Fitting a nanobody to a DUF192 domain-containing protein

The surface this nanobody covers is made of short strands and neighbouring loops, with nonpolar side chains lying among acidic ones. It belongs to our target, a DUF192 domain-containing protein from Coriobacteriaceae.

Target sequence: MSFKYDIPCVATTRSGAEVPLSLRAAKTFRDKAIGYMGARSIAKFCGTVYSRGRSFHTLFMRIPVDVCWIGRFDPSNQSWPVVSLDASVAPWRILFAPRGAVGGIEVAPGTFTESDRPLLIRRLD

Starting nanobody: DVQLQASGGGSVQAGGSLRLSCVASQNISSISLIGWYRQVPGSQRERVALILFENIYYAGSVEGRFTISRDNAKNSIYLQMNNLKPEDSAVYYCRALKGYSYWGQGTQVTVSS

Folding the sequences together gives this model.
């Protein structure tokens, strides 16, 4: 499955490390419902941002996914605050947003670790 | 740590061209994010051009006029700037991300009308 990842980003982690990301925005209900269903892999450092959503599912997924729960986009800093990380979420799960999250970012599994989780994701466009 | 040395700035008349160079202290072939930014005094540093993995991104104000490139054999990144305008005047900084972002010292570009 091939997606256009047109949003260059950098995540800053707890240790201050920076992780480059190439994201696509989920714009339609179909984008949100389909996600990475049926995908056999997600390209390393690629993912999808869902700027609003209090639940996500991994139904019909073939692979795990890292989920970064995000707050509201801050246009003054061009960034999303990261509320928490659910690393390597298995297929066939339903996830609910933690307190403070209004959306999420799904990325390839193993992009982040719980011990050095992302704190902020900044758009570079 | 990656040290970046920027050069190629100068003064030029509107419509002219300049080529910026940035030499890295180590091999850049594995670096996934490389770019050029610019800053006018009193403003935040803004993105001009990026190479992120296989993709290239430009600011809308420079698209079609500027070209970013890299030469891994020379550990260098370049910004070819054509059809320069006075609003392109700024200090230009190169960036390379290897765990952390490393920045060049800057090179001044001044475009007179």
């Amino acid at each position: 499955m091939s997606f256009k990842y047109d949003i260059p980003c950098v995540a800053t982690t707890r240790s201050g490390a920076e992780v480059p990301l190439s994201l696509r925005a989920a714009k339609t209900f179909r984008d949100k419902a389909i996600g990475y269903m049926g995908a056999r892999s997600i390209a390393k450092f690629c993912g999808t941002v869902y700027s609003r959503g209090r639940s996500f599912h991994t139904l019909f997924m073939r692979i795990p996914v890292d989920v970064c729960w995000i707050g509201r986009f801050d246009p003054s800093n061009q960034s999303w605050p990261v509320v928490s990380l659910d690393a390597s979420v298995a297929p066939w799960r339903i996830l609910f947003a933690p307190r403070g999250a209004v959306g999420g970012i799904e990325v390839a599994p193993g992009t982040f670790t719980e011990s050095d989780r992302p704190l902020l994701i900044r758009r570079l466009d | 740590d990656v040290q970046l040395q920027a050069s190629g700035g100068g003064s030029v008349q509107a419509g002219g061209s300049l080529r910026l160079s940035c030499v890295a202290s180590q091999n850049i072939s594995s670096i996934s994010l490389i770019g050029w930014y610019r800053q006018v005094p009193g403003s935040q540093r803004e993105r001009v051009a990026l190479i992120l993995f296989e993709n290239i991104y430009y600011a809308g104000s420079v698209e079609g006029r500027f070209t970013i490139s890299r030469d891994n054999a020379k550990n260098s990144i370049y910004l070819q700037m054509n059809n320069l305008k006075p609003e392109d005047s700024a200090v230009y900084y190169c960036r390379a991300l290897k765990g952390y972002s490393y920045w060049g010292q800057g090179t001044q570009v001044t475009v007179s009308s």

None of these binders has been made or assayed, so every structure and binding effect is a computed prediction. Numbering is sequential along each chain and follows no antibody scheme. Each mutant is built from, and compared with, the best nanobody so far, called the template.

What happens with F to W at position 53 and Y to K at position 100? In CDR2, F53 rests on target P20 and F45; in CDR3, Y100 covers target G16 and A17.

Result: The pair is predicted to diminish binding. W53 keeps only F45, K100 just grazes target E18, and binder L33 loses P20. The larger tryptophan may fit poorly, though either substitution could be responsible.

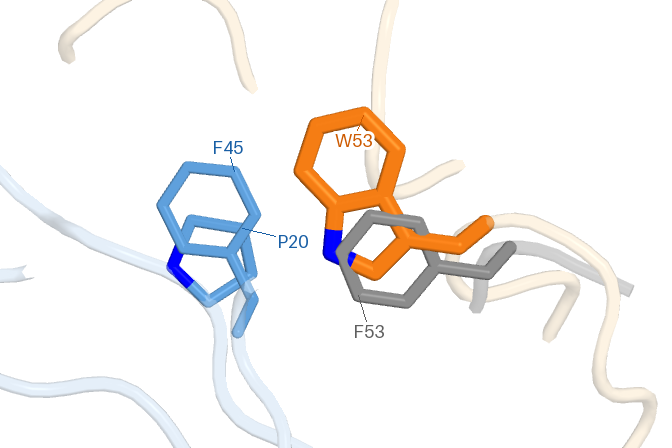
F to W at position 53 beside target P20 and F45, with the old side chain gray, the new one orange and target residues blue. Dashes in these pictures mark polar contacts in a single prediction; the text counts only contacts that most of the models share.

How about L to E at position 33 with F to L at position 53? Both L33, in CDR1, and F53 lean on target P20.

Result: Predicted binding is greatly diminished, and the nanobody cannot be placed reliably. A charge against proline's nonpolar ring is a plausible cause.

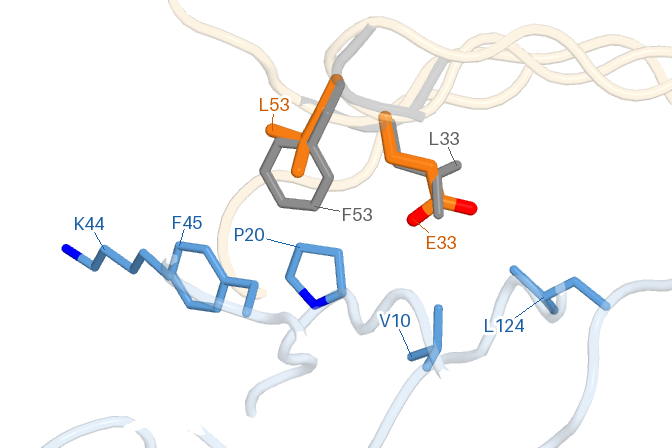
L to E at position 33 and F to L at position 53, overlaid on the template's pose near target P20 and F45.

What follows from L to F at position 97 and S to D at position 101? In CDR3, L97 touches target V10 and E18, while S101 hydrogen-bonds to E18.

Result: This mutant is predicted to diminish binding sharply, with no dependable pose. Aspartate might repel E18, and phenylalanine might crowd V10.

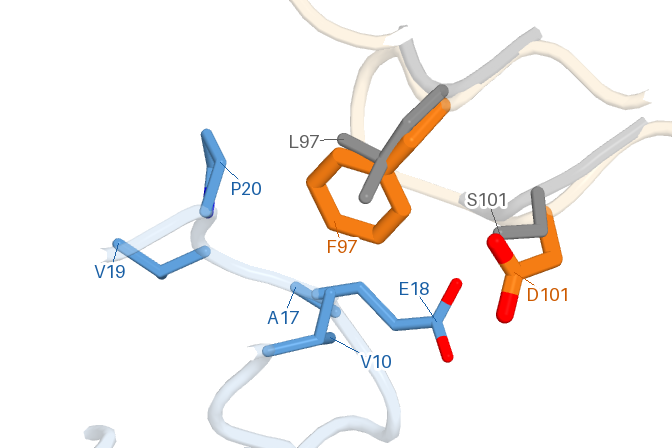
L to F at position 97 and S to D at position 101, overlaid on the template's pose near target V10 and E18.

Suppose we make L to I at position 50 and F to L at position 53? L50, in CDR2, meets target P8 and L124; F53 meets target P20 and F45.

Result: Predicted binding is essentially unchanged, so the template stays. I50 keeps both partners, L53 keeps F45, and binder S32 replaces L33 against P20. Since L53 is tolerated here, E33 becomes the likelier culprit in the earlier pairing.

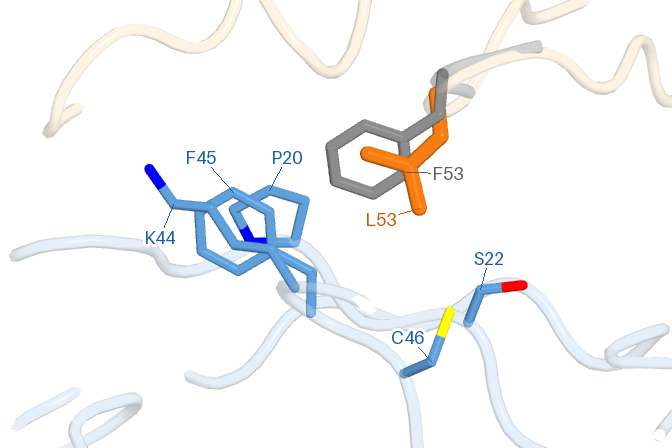
F to L at position 53, with target P20, K44 and F45.

What do L to I at position 33 and Y to F at position 57 do? L33 touches target P20. Y57, in CDR2, lies against target D6 and P8 and hydrogen-bonds to the backbone of target Y5.

Result: Together they are predicted to diminish binding. I33 and F57 preserve the packing, but the bond to Y5 disappears. Position 57 may need a polar group, although isoleucine's different shape could also contribute.

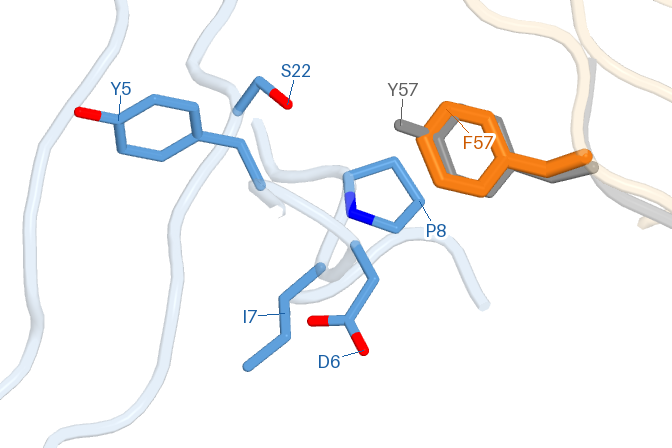
Y to F at position 57, with target Y5, D6 and P8.

Now, what of S to R at position 32 and Y to R at position 100? S32, in CDR1, skims target P20, and Y100 covers target G16 and A17.

Result: Binding is predicted to hold about level, and neither substitution is kept. R32 only brushes target F45, and R100 target E18. Neither forms a salt bridge, and the contacts do not explain why losing the tyrosine's packing costs so little.

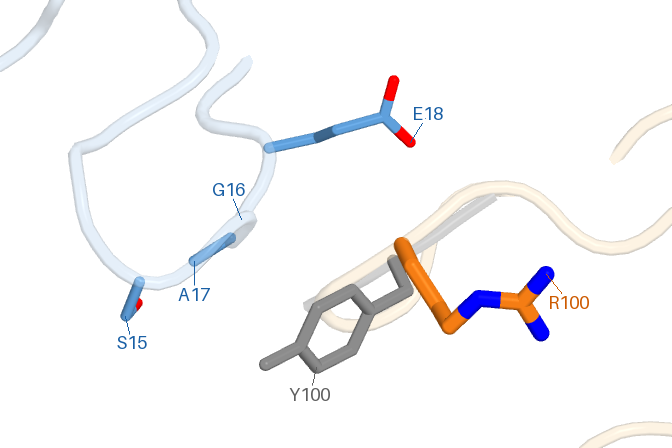
Y to R at position 100, with target G16, A17 and E18.

Where do L to I at position 52 and Y to F at position 100 take us? L52, in CDR2, contacts target P8 and S22; Y100 contacts target G16 and A17.

Result: The pair is predicted to boost binding and becomes the template. I52 spans P8 and target P20, while F100 keeps the tyrosine's partners. Binder S32 gains P20 as F53 loses it, and binder N55 hydrogen-bonds to S22. Isoleucine may suit the space between the prolines, but the credit cannot be divided.

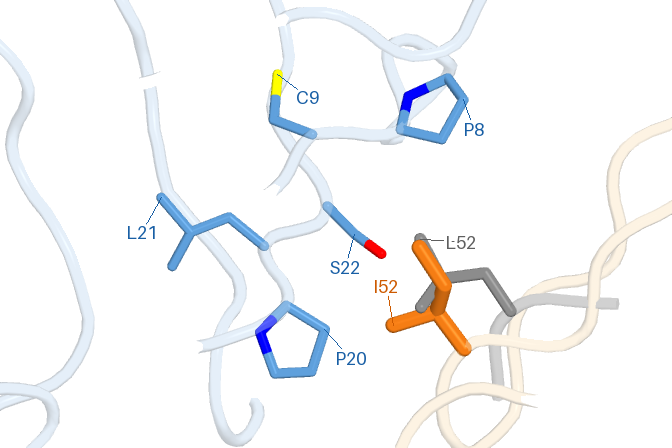
L to I at position 52, with target P8, P20 and S22.

What about Y to K at position 57 and S to H at position 101? Y57 touches target D6 and P8 and now hydrogen-bonds to target S22 as well as Y5. S101 bonds to target E18.

Result: A steep drop in binding is predicted, and the pose is uncertain. Flexible lysine may replace the ring poorly, and histidine may be too large for the serine's place.

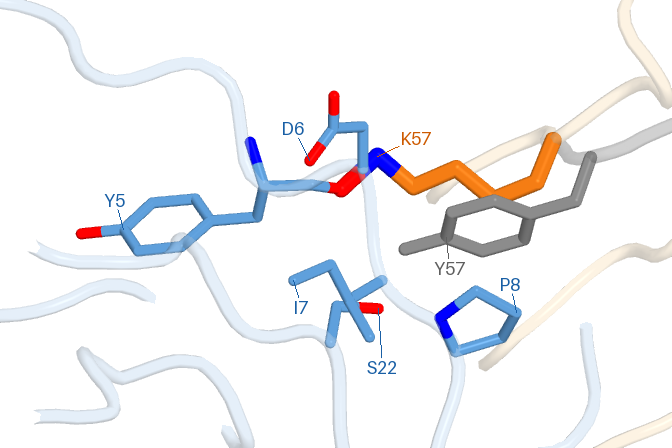
Y to K at position 57, with target Y5, D6, P8 and S22.

How does the nanobody take L to T at position 50 and L to F at position 97? L50 sits against target P8 and L124, and L97 against target V10, E18 and P20.

Result: These substitutions are predicted to diminish binding severely, leaving no trustworthy placement. Threonine offers less nonpolar surface than leucine, and F97 may again be too bulky.

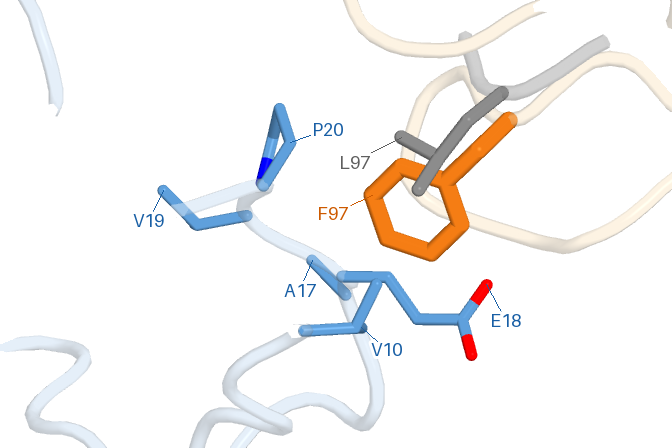
L to F at position 97, overlaid on the template's pose near target V10, E18 and P20.

What comes of N to I at position 55 and Y to H at position 57? Both CDR2 residues hydrogen-bond to target S22, and Y57 also reaches target Y5, D6 and P8.

Result: A boost in binding is predicted, and both substitutions enter the template. I55 nestles against S22 and target C46. H57 gives up Y5 but keeps D6, P8 and the bond to S22, while binder R47 gains P8. The pair plausibly adds nonpolar contact while still giving S22 a polar partner.

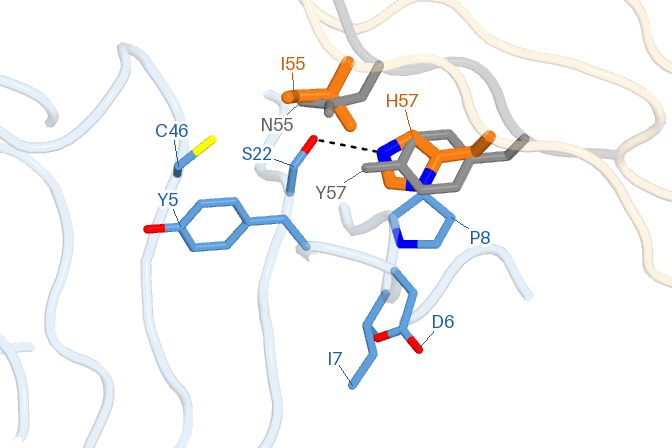
N to I at position 55 and Y to H at position 57, with target D6, P8, S22 and C46.

And if we make I to Y at position 55 and F to H at position 100? I55 contacts target S22 and C46, and F100 rests on target G16.

Result: The mutant is predicted to diminish binding. Y55 keeps C46 but trades S22 for target Y5 and A43. H100 only skims G16 and target E18, and binder R47 loses its packing with target L124. Either a poorer fit at 55 or looser contact at 100 could explain it.

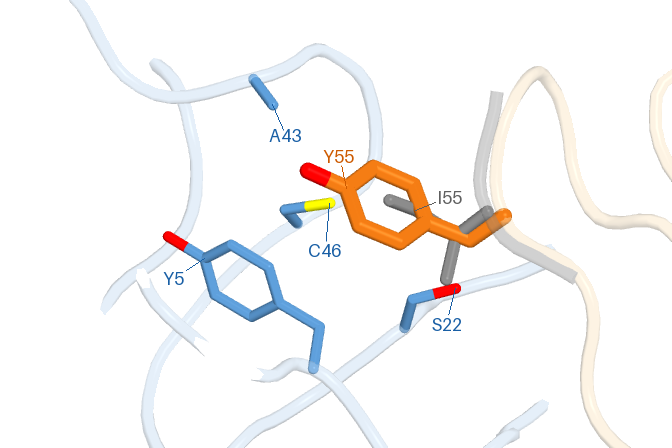
I to Y at position 55, with target Y5, S22, A43 and C46.

What is the effect of F to E at position 53 and K to R at position 98? F53 now lies along target K44 and F45; K98, in CDR3, has no lasting target contact.

Result: This change is predicted to boost binding, giving a new template. E53 keeps both neighbours and forms a salt bridge with K44, although binder R47 and I52 lose packing with target L124 and L21, respectively. R98 stays clear of the target, so the charge pair is the likelier, though unproven, reason.

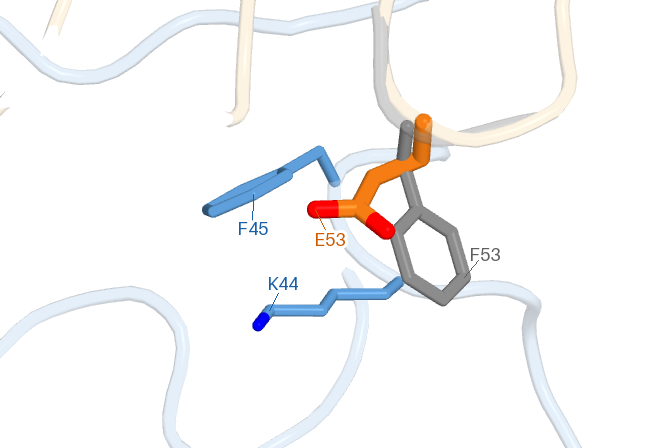
F to E at position 53, with target K44 and F45.

How do L to M at position 33 and L to W at position 97 fare? Both leucines touch target P20, and L97 also meets target V10 and E18.

Result: Predicted binding is diminished. M33 adds target L124, and W97 hydrogen-bonds to E18 but leaves P20. Binder S101 loses its backbone bond to E18, and binder R95 comes near the like-charged target R122. The big ring probably disturbs CDR3.

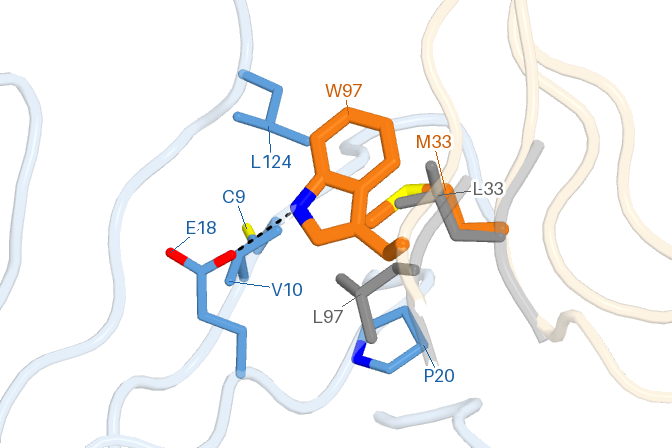
L to M at position 33 and L to W at position 97, with target V10, E18, P20 and L124.

What should we expect from L to F at position 33 and E to D at position 54? L33 leans on target P20, while E54, in CDR2, makes no consistent contact.

Result: Little change in binding is predicted, and the template stands. F33 adds target L124, and D54 remains unengaged. Binder E53, L97 and F100 lose target F45, P20 and A17, respectively, so gains and losses may cancel.

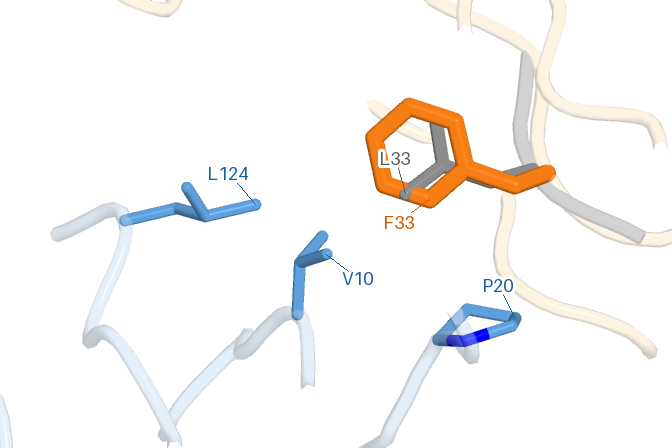
L to F at position 33, with target V10, P20 and L124.

Where do we land with G to Y at position 99 and S to R at position 101? In CDR3, G99 pairs backbone to backbone with target E18, and S101 also hydrogen-bonds to it.

Result: The substitutions are predicted to diminish binding. Neither new residue holds the target, binder R95 loses its salt bridge to E18, and binder F100 leaves target G16 and A17. The loop probably needs small residues here to approach the strand.

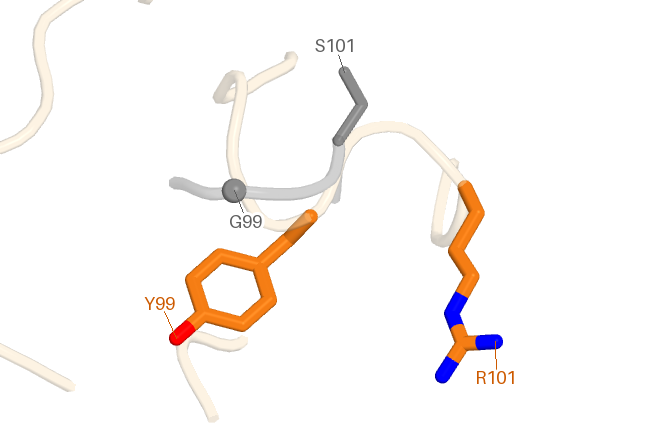
G to Y at position 99 and S to R at position 101, with the template overlaid on the mutant's pose and no target residue near enough to draw.

What happens with R to D at position 95 and L to F at position 97? R95, in CDR3, forms the salt bridge with target E18; L97 touches target V10, E18 and P20.

Result: Binding is predicted to be greatly diminished. D95 finds no partner, F97 loses P20, binder G99 loses E18, and binder F100 leaves target G16 and A17. Reversing the charge likely unseats the loop, perhaps aided by the ring.

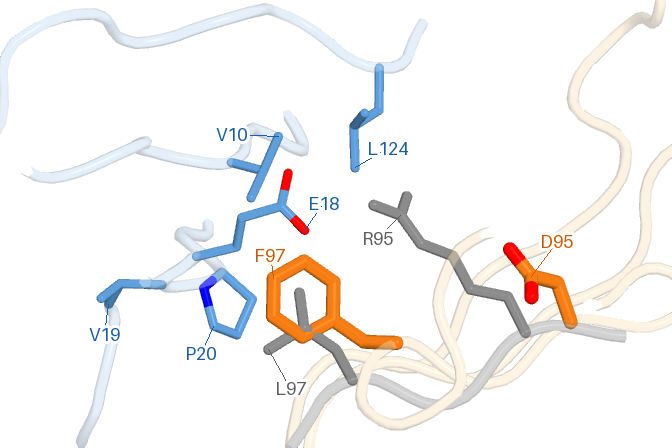
R to D at position 95 and L to F at position 97, with target V10, E18 and P20.

What about H to D at position 57 and L to H at position 97? H57 touches target D6 and P8 and bonds to target S22; L97 meets target V10, E18 and P20.

Result: The pair is predicted to diminish binding heavily, and no reliable pose emerges. Aspartate may repel D6, while polar histidine may suit V10 and P20 poorly.

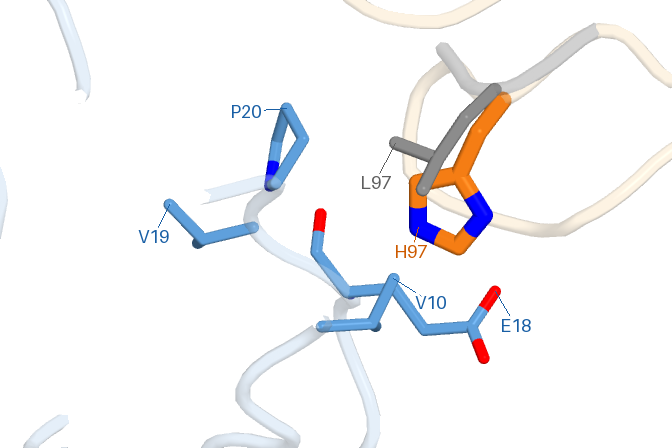
L to H at position 97, overlaid on the template's pose near target V10, E18 and P20.

The best design therefore carries I52, E53, I55, H57, R98 and F100. Its modelled interface is confident, and it is predicted to bind far better than the starting nanobody.

Final nanobody: DVQLQASGGGSVQAGGSLRLSCVASQNISSISLIGWYRQVPGSQRERVALIIEEIIHYAGSVEGRFTISRDNAKNSIYLQMNNLKPEDSAVYYCRALRGFSYWGQGTQVTVSS

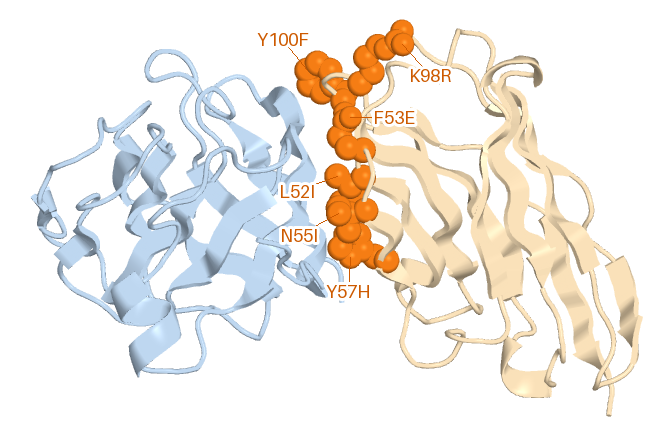
The final complex, with the target pale blue, the nanobody pale orange and side chains that differ from the start as orange spheres.

What does this target want? Substitutions came in pairs, so each preference is an inference. Around target E18, the predictions favor positive R95 and small, hydrogen-bonding G99 and S101, with F100 over target G16 and A17. Across target P8, V10 and P20, they favor nonpolar binder residues: leucine or phenylalanine at 33, leucine or isoleucine at 50, isoleucine at 52 and leucine at 97.

Nearby, they favor I55 against target C46, a hydrogen-bonding ring at 57 beside target S22, and E53 opposite target K44. Framework R47, never varied, holds target L124 and D125. The predictions argue against rings at 97, bulk at 99 and 101, lysine at 57, and acids at 33, 57, 95 and 101, where a negative charge would face either a nonpolar patch or another acid.